A nanobody against a RelE/ParE family toxin

The site considered here, on a Bacillales RelE/ParE family toxin from a type II toxin-antitoxin system, mixes aliphatic and aromatic side chains with several carboxylates on a mostly helical surface. A binder must cover the nonpolar groups while leaving the charged ones either solvated or paired.

Target sequence: MNRSIIWLPTVRAKLIQFRSERFTPEETFDFISQVVLEVEDYLMNPIIGKTYMEEFGEYKGITRIVVKKFRIYFEQVDGVFTIVALLFPGEK

Starting nanobody (VHH): DVQLVESGGGLVQPGGSLRLSCAASGFTFSDYGMGWFRQAPGKEREFIGAIEWSGGSTYYADSEQGRFTISRDNSKNTLYLQMNSLRPEDTAVYYCAKSRTWPFGGRGGDGYNYWGQGTLVTVSS

Predicted complex (target, then binder):
């Protein structure tokens, strides 16, 4: 079964700008890469694990997963997963 | 088939500069991050830096900040490493690597799924 993941340009731009007072630049670099890999591993699994439909706020009604405390919002059509938004850890 | 071919290595004097190129083929170059690594004789492979898919962000190992610059030209499917102020300890085989994904493969090698065969840089007076 063909599966693919599309990250919207705005989502890519937002994620690459993630910073934390707890991380050095090198640790931040590794962390961003791991978030992407874990999201892709999660969504490429033929049986997607636990997902949630957002119940409140701007992303109400959109399916999300949580990876390393990031909320990752996506839409799925015929095996194509489109990442439409993400929120940083603690972001409202 | 994915191929990465490094070029531009050679003999250079201390304080000199070199620009390495990595020609990529067999995949959509503009979809993936890329990295540069090096390995001196008898030493472990060392991360130099990485660049995300668009070329807008680069990251460097702490030891290489300020002397090396990574860039890419997605229209030519080519990755570059500009090395300035070269020192004898920069002598190594230099490798380019394709990330598994669009941002970065990380500092370790497991985030990179394809590697070039390398180009030798010798810095000697």
């Amino acid at each position: 079964m063909n599966r693919s993941i599309i990250w919207l340009p705005t989502v890519r731009a937002k994620l690459i700008q993630f910073r934390s007072e707890r991380f050095t630049p090198e640790e931040t670099f590794d962390f961003i890469s791991q978030v992407v890999l874990e999201v892709e591993d999660y969504l490429m699994n033929p049986i997607i694990g636990k997902t949630y439909m957002e119940e409140f706020g701007e992303y109400k009604g959109i399916t999300r997963i949580v990876v390393k405390k990031f909320r990752i919002y996506f839409e799925q059509v015929d095996g194509v997963f489109t990442i439409v938004a993400l929120l940083f850890p603690g972001e409202k | 088939d994915v191929q990465l071919v490094e070029s531009g290595g050679g003999l250079v004097q201390p304080g000199g500069s070199l620009r390495l190129s990595c020609a990529a083929s067999g995949f959509t170059f503009s979809d993936y991050g890329m990295g540069w690594f090096r390995q001196a004789p008898g030493k472990e492979r060392e991360f130099i830096g990485a660049i995300e898919w668009s070329g807008g962000s680069t990251y460097y190992a702490d030891s290489e900040q300020g002397r090396f610059t990574i860039s890419r030209d997605n229209s030519k499917n080519t990755l570059y490493l500009q090395m300035n102020s070269l020192r004898p300890e920069d002598t190594a085989v230099y490798y380019c690597a394709k990330s598994r994904t669009w941002p970065f493969g990380g500092r370790g090698g497991d985030g990179y799924n394809y590697w070039g065969q390398g180009t030798l840089v010798t810095v000697s007076s």

Numbering is sequential along each chain and follows no antibody scheme. At the start, the binder's CDR3 loop reaches from target Trp7 and Arg12 across to Glu26 and Asp30, while CDR2 and the framework add contacts around target Arg12 and Phe29. Each design is made from the best so far, the incumbent, and compared with it. All structures and outcomes are computational predictions assessed at the interface, and none is measured.

Design 1. Binding after Arg100→Lys/Trp102→Ile is predicted to be much weaker. In the incumbent, binder Arg100 rests on target Leu37, and Trp102 sits among target Trp7, Arg12, Leu15 and Val36. The variant has no reliable binding geometry. Losing the broad indole ring is a plausible cause, but this design cannot separate the two CDR3 changes.

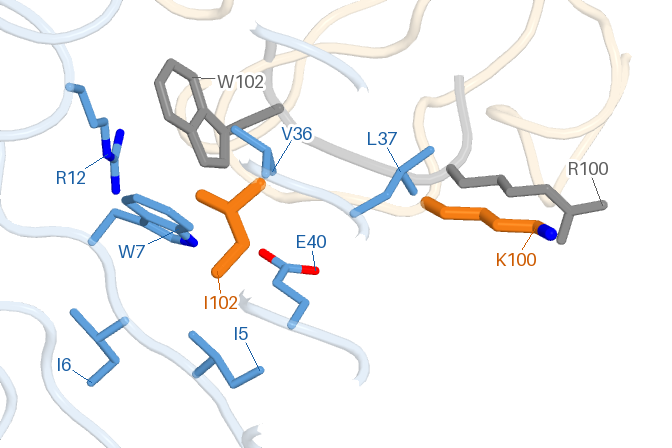
Arg100→Lys/Trp102→Ile, with old side chains in gray, new ones in orange, and target residues including Trp7, Arg12, Val36 and Leu37 in blue. In every panel, a dashed line is a polar contact in that particular model; only those that persist from model to model count as bonds in the text.

Design 2. Applied to the incumbent, Tyr59→Phe/Thr101→Tyr is predicted to disfavor binding. Binder Tyr59, in CDR2, lies against target Phe29, while Thr101 touches target Val36 and Leu37 and hydrogen-bonds to Glu40. The variant cannot be placed with confidence. Either crowding at position 101 or the missing hydroxyl at 59 could be responsible.

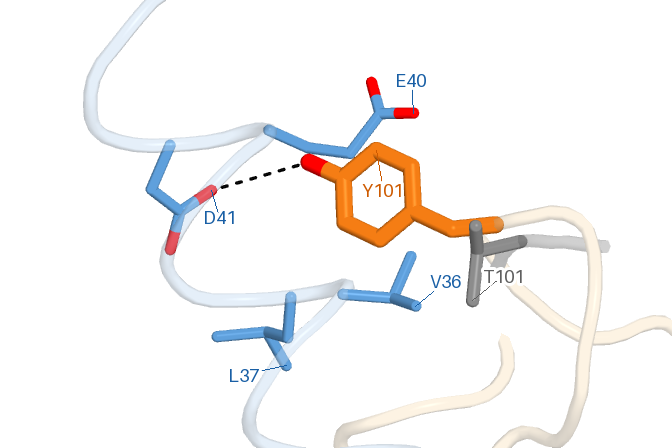
Thr101→Tyr beside target Val36, Leu37, Glu40 and Asp41.

Design 3. Computed binding strength for the Trp102→Tyr variant seems far lower than for the incumbent. The side chain remains aromatic, yet no dependable complex emerges. Tyrosine's smaller, more polar ring probably cannot span target Trp7, Arg12, Leu15 and Val36 as the indole does.

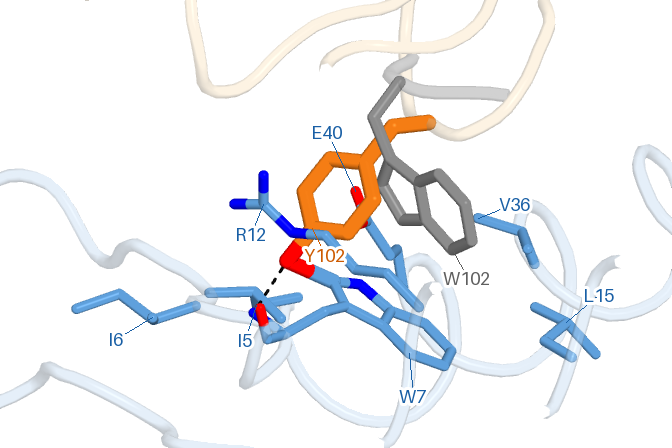
Trp102→Tyr with target Trp7, Arg12, Leu15 and Val36.

Design 4. Binding after Ser57→Tyr/Trp102→Tyr is modelled as weaker. Binder Ser57, in CDR2, only grazes target Ile16, whereas Trp102 has broad contacts to lose. The setback is smaller than with Trp102→Tyr alone, so Tyr57 may compensate in part, but the geometry is too uncertain to show how.

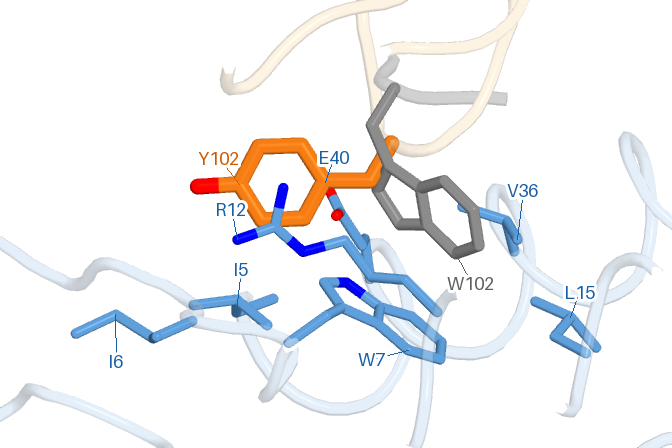
Trp102→Tyr amid target Trp7, Arg12, Leu15, Val36 and Glu40.

Design 5. Applied to the incumbent, Arg107→Tyr is expected to disfavor binding. Binder Arg107, in CDR3, forms salt bridges with target Glu26 and Asp30, makes a backbone hydrogen bond to Asp30, and leans on Phe29. A neutral phenol cannot balance those carboxylates, which may be why the variant finds no convincing placement.

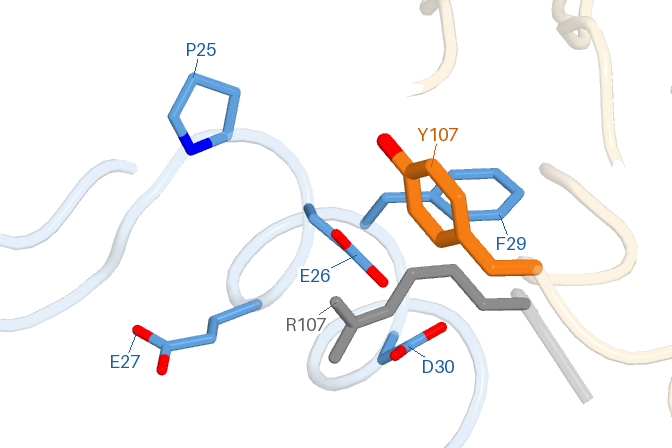
Arg107→Tyr near target Glu26, Phe29 and Asp30.

Design 6. Predicted binding strength for the Ser57→Thr/Gly106→Pro variant seems higher than for the incumbent, and both changes are carried forward. Thr57, with its added methyl group, meets target Ile16 and Phe29. Pro106 settles against target Ser33 and Leu37, where glycine only skims the helix, and may also stiffen CDR3. Binder Tyr59 gains a hydrogen bond to target Asp30, while binder Phe47, Ala50 and Arg107 leave target Phe29. Neither change can be credited alone.

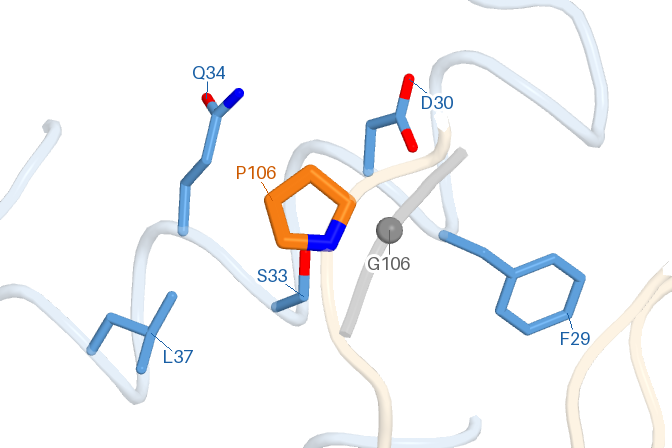
Gly106→Pro alongside target Phe29, Asp30, Ser33 and Leu37.

Design 7. Binding after Arg107→Gln is computed to be weaker than for the new incumbent. Glutamine keeps the contact and backbone hydrogen bond with target Asp30 but forms neither salt bridge. Binder Asp62 also parts from target Glu26, and binder Thr57 from target Ile16. Hydrogen bonding alone appears to be a poor substitute for positive charge here.

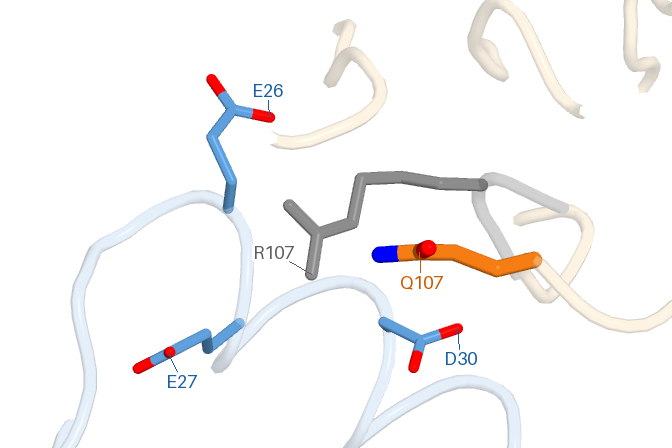
Arg107→Gln with target Glu26, Glu27 and Asp30.

Design 8. Applied to the incumbent, Phe104→Tyr disfavors predicted binding. Either ring at this CDR3 position covers target Ile16 and Phe29, and the variant adds a backbone hydrogen bond to Ser33. Binder Phe47 and Arg107 return to target Phe29, but binder Tyr59 loses its hydrogen bond to target Asp30. That loss, or the cost of a hydroxyl in nonpolar surroundings, may outweigh the gains.

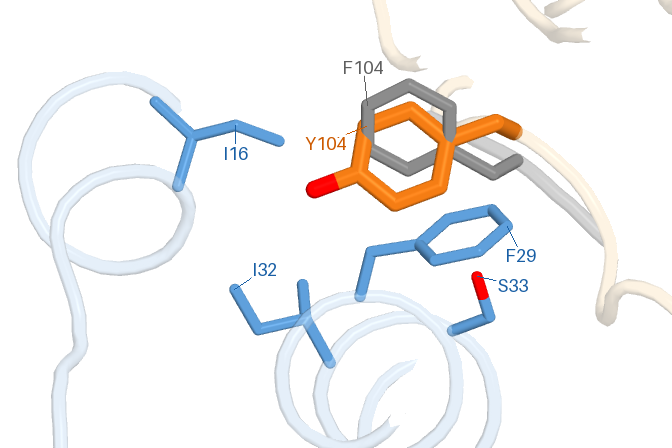
Phe104→Tyr beside target Ile16, Phe29, Ile32 and Ser33.

Design 9. Modelled binding strength for the Arg100→Lys variant seems far lower than for the incumbent. The charge is conserved, yet no trustworthy arrangement is found. Lysine may cover target Leu37 less well than arginine does, although that contact hardly explains so large an effect.

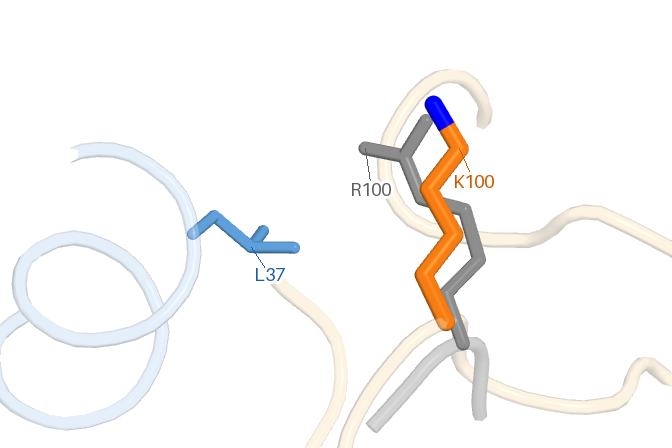
Arg100→Lys next to target Leu37.

Design 10. Binding after Trp102→Thr is expected to be much weaker. A short, branched side chain probably leaves bare most of the surface that the indole covers on target Trp7, Arg12, Leu15 and Val36, and the binder's position becomes uncertain.

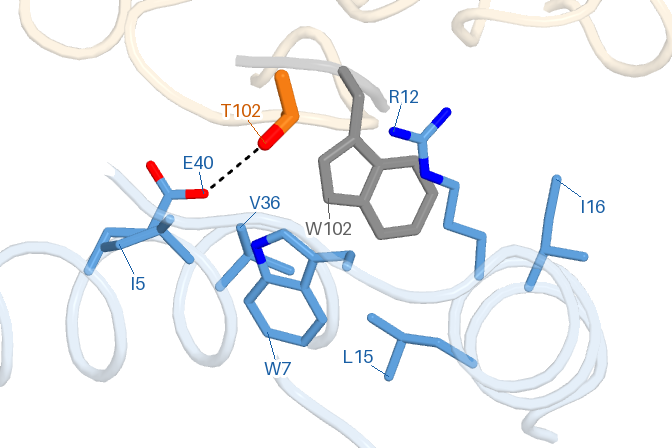
Trp102→Thr among target Trp7, Arg12, Leu15, Ile16 and Val36.

Design 11. Applied to the incumbent, Trp102→Lys is predicted to disfavor binding strongly. Again no credible complex results. Lysine has length but no flat face to offer target Trp7, Leu15 and Val36, and its charge would presumably be unwelcome beside target Arg12.

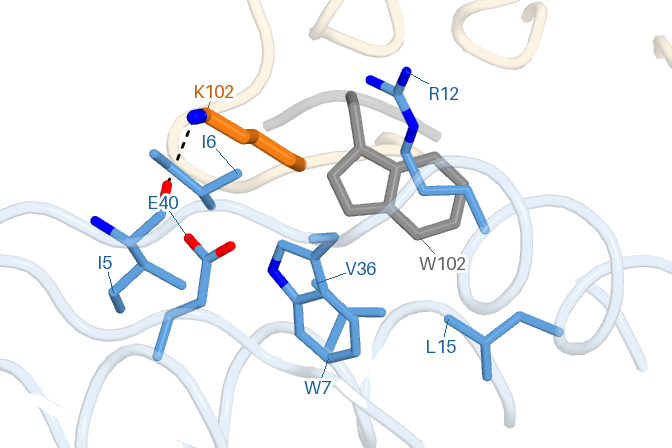
Trp102→Lys with target Trp7, Arg12, Leu15 and Val36.

Design 12. Computed binding strength for the Pro106→Gln variant seems far below the incumbent's. Proline presents a compact ring to target Ser33 and Leu37 and restricts the backbone. Flexible, polar glutamine does neither, which may explain why no well-defined binding mode remains.

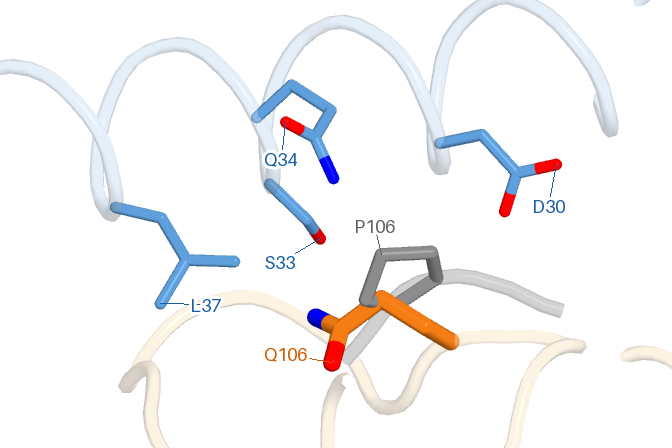
Pro106→Gln near target Asp30, Ser33, Gln34 and Leu37.

Design 13. Binding after Trp53→Leu is predicted to be weaker. The CDR2 tryptophan lies against target Arg12, whereas leucine makes no lasting contact. Some neighbors gain packing, but binder Thr57 leaves target Ile16, and binder Tyr59 and Asp62 lose hydrogen bonds. An aromatic face probably suits the arginine better, since it permits cation–π attraction.

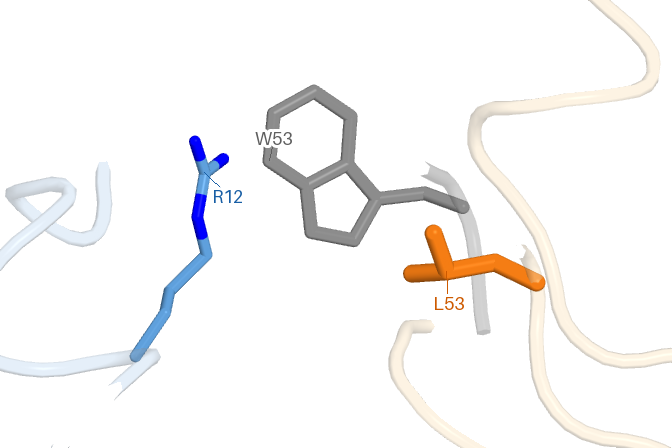
Trp53→Leu beside target Arg12.

Design 14. Applied to the incumbent, Pro106→His/Arg107→Asn disfavors modelled binding. His106 touches target Asp30 in place of Ser33 and Leu37. Asn107 hydrogen-bonds to target Glu26, but the salt bridges and the backbone hydrogen bond to Asp30 disappear. Either change could account for the decline.

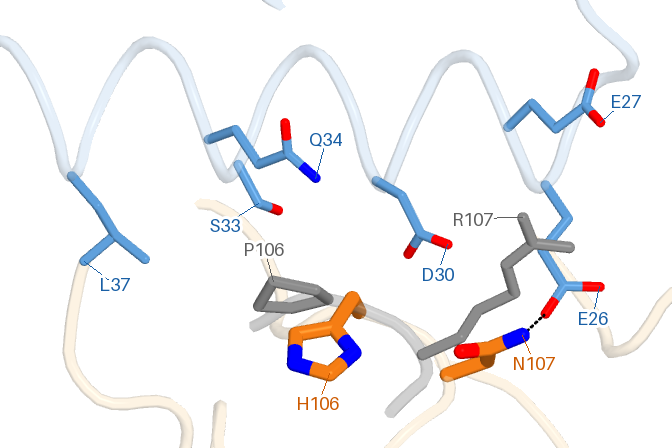
Pro106→His/Arg107→Asn with target Glu26, Asp30, Ser33 and Leu37.

Design 15. Predicted binding strength for the Glu52→Asp variant seems higher than for the incumbent, and the change is kept. Neither residue at this CDR2 position touches the target consistently, so contacts do not explain the gain. The shorter side chain may act indirectly on loop shape.

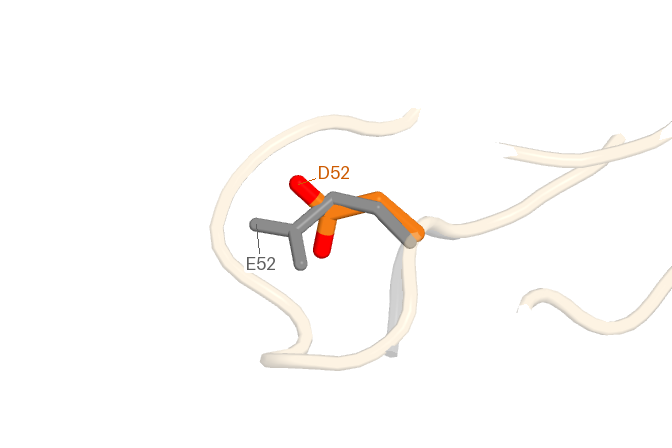
Glu52→Asp in the binder, with no target residue near enough to be drawn.

Design 16. Binding after Pro103→Leu is computed to be stronger, and this design becomes the incumbent. Proline at this CDR3 position touches target Val36, whereas leucine reaches Ile16, Ile32 and Ser33. Its branched hydrocarbon probably complements the isoleucines. Binder Phe104 gives up target Ile16, binder Thr101 gains contact with target Glu40, and binder Tyr59 now hydrogen-bonds to the backbone of target Glu26.

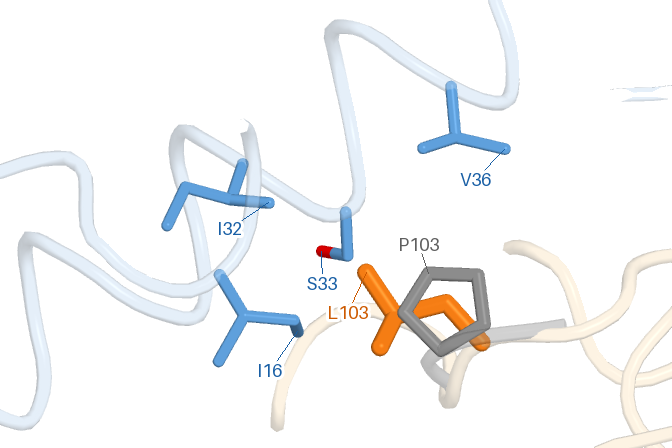
Pro103→Leu among target Ile16, Ile32, Ser33 and Val36.

Design 17. Applied to the incumbent, Leu103→Tyr is expected to disfavor binding. Tyrosine keeps leucine's partners and adds target Val36, and binder Phe47 and Arg107 regain target Phe29. However, binder Thr57 loses target Ile16, and binder Tyr59 and Asp62 lose their hydrogen bonds to target Glu26. The larger ring may improve local coverage at the price of displacing the rest of the binder.

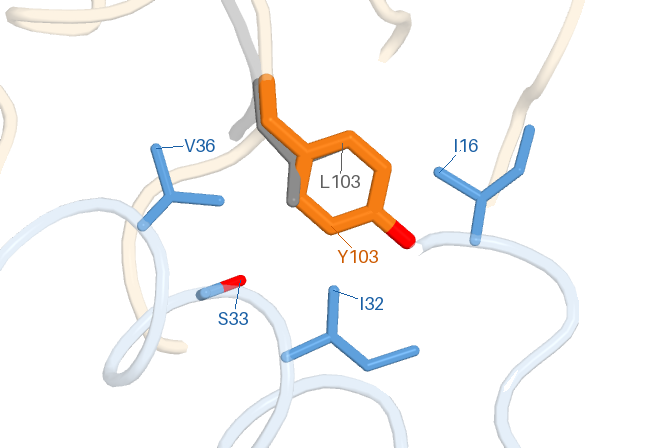
Leu103→Tyr with target Ile16, Ile32, Ser33 and Val36.

Design 18. Modelled binding strength for the Tyr59→His/Arg100→Met variant seems about level with the incumbent, which is retained. His59 still lies against target Glu26 and Phe29, without the hydrogen bond to the Glu26 backbone. Met100 still covers target Leu37, without the salt bridge that Arg100 by now makes to Asp41. Packing may matter more than these polar bonds, although the changes could offset each other.

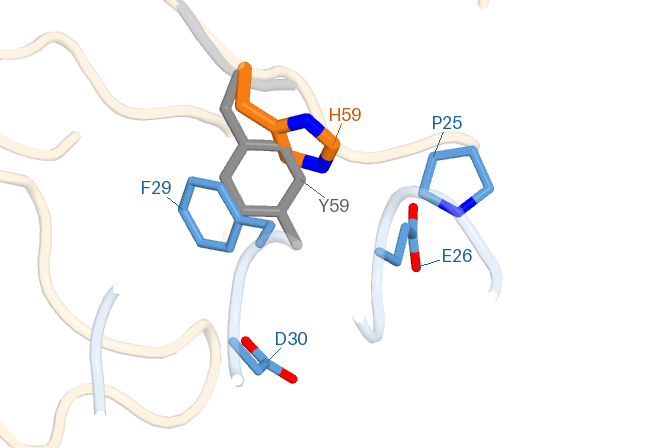
Tyr59→His beside target Pro25, Glu26, Phe29 and Asp30.

The best overall is design 16, which carries Glu52→Asp/Ser57→Thr/Pro103→Leu/Gly106→Pro. Its interface is modelled with confidence, and its predicted binding is far stronger than that of the starting nanobody.

Final sequence: DVQLVESGGGLVQPGGSLRLSCAASGFTFSDYGMGWFRQAPGKEREFIGAIDWSGGTTYYADSEQGRFTISRDNSKNTLYLQMNSLRPEDTAVYYCAKSRTWLFGPRGGDGYNYWGQGTLVTVSS

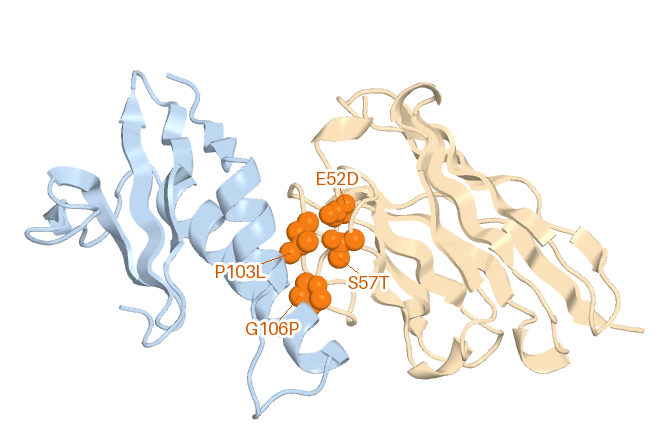
The final complex, with the target in pale blue, the binder in pale orange, and side chains that differ from the start as orange spheres.

The predictions favor a binder whose CDR3 lays closely fitted nonpolar groups along the target's helices. Binder Trp102 spans target Trp7, Arg12, Leu15, Ile16 and Val36, and every design that replaces it fares worse. Beside it, the preferred residues are leucine at 103 against target Ile16 and Ile32, phenylalanine at 104 against Phe29, and proline at 106 against Ser33 and Leu37. In CDR2, the predictions favor Trp53 over target Arg12, Thr57 (introduced only together with Pro106) against target Ile16 and Phe29, and Asp52 for reasons that remain unclear.

Positive charge is favored at binder position 107, where arginine pairs with target Glu26 and Asp30. It seems less decisive at 100, over target Leu37, where methionine is tolerated alongside His59 but lysine fares badly. The predictions argue against smaller residues at 53 or 102, neutral ones at 107, glutamine at 106, and tyrosine at 103 or 104, where new contacts come with lost hydrogen bonds elsewhere.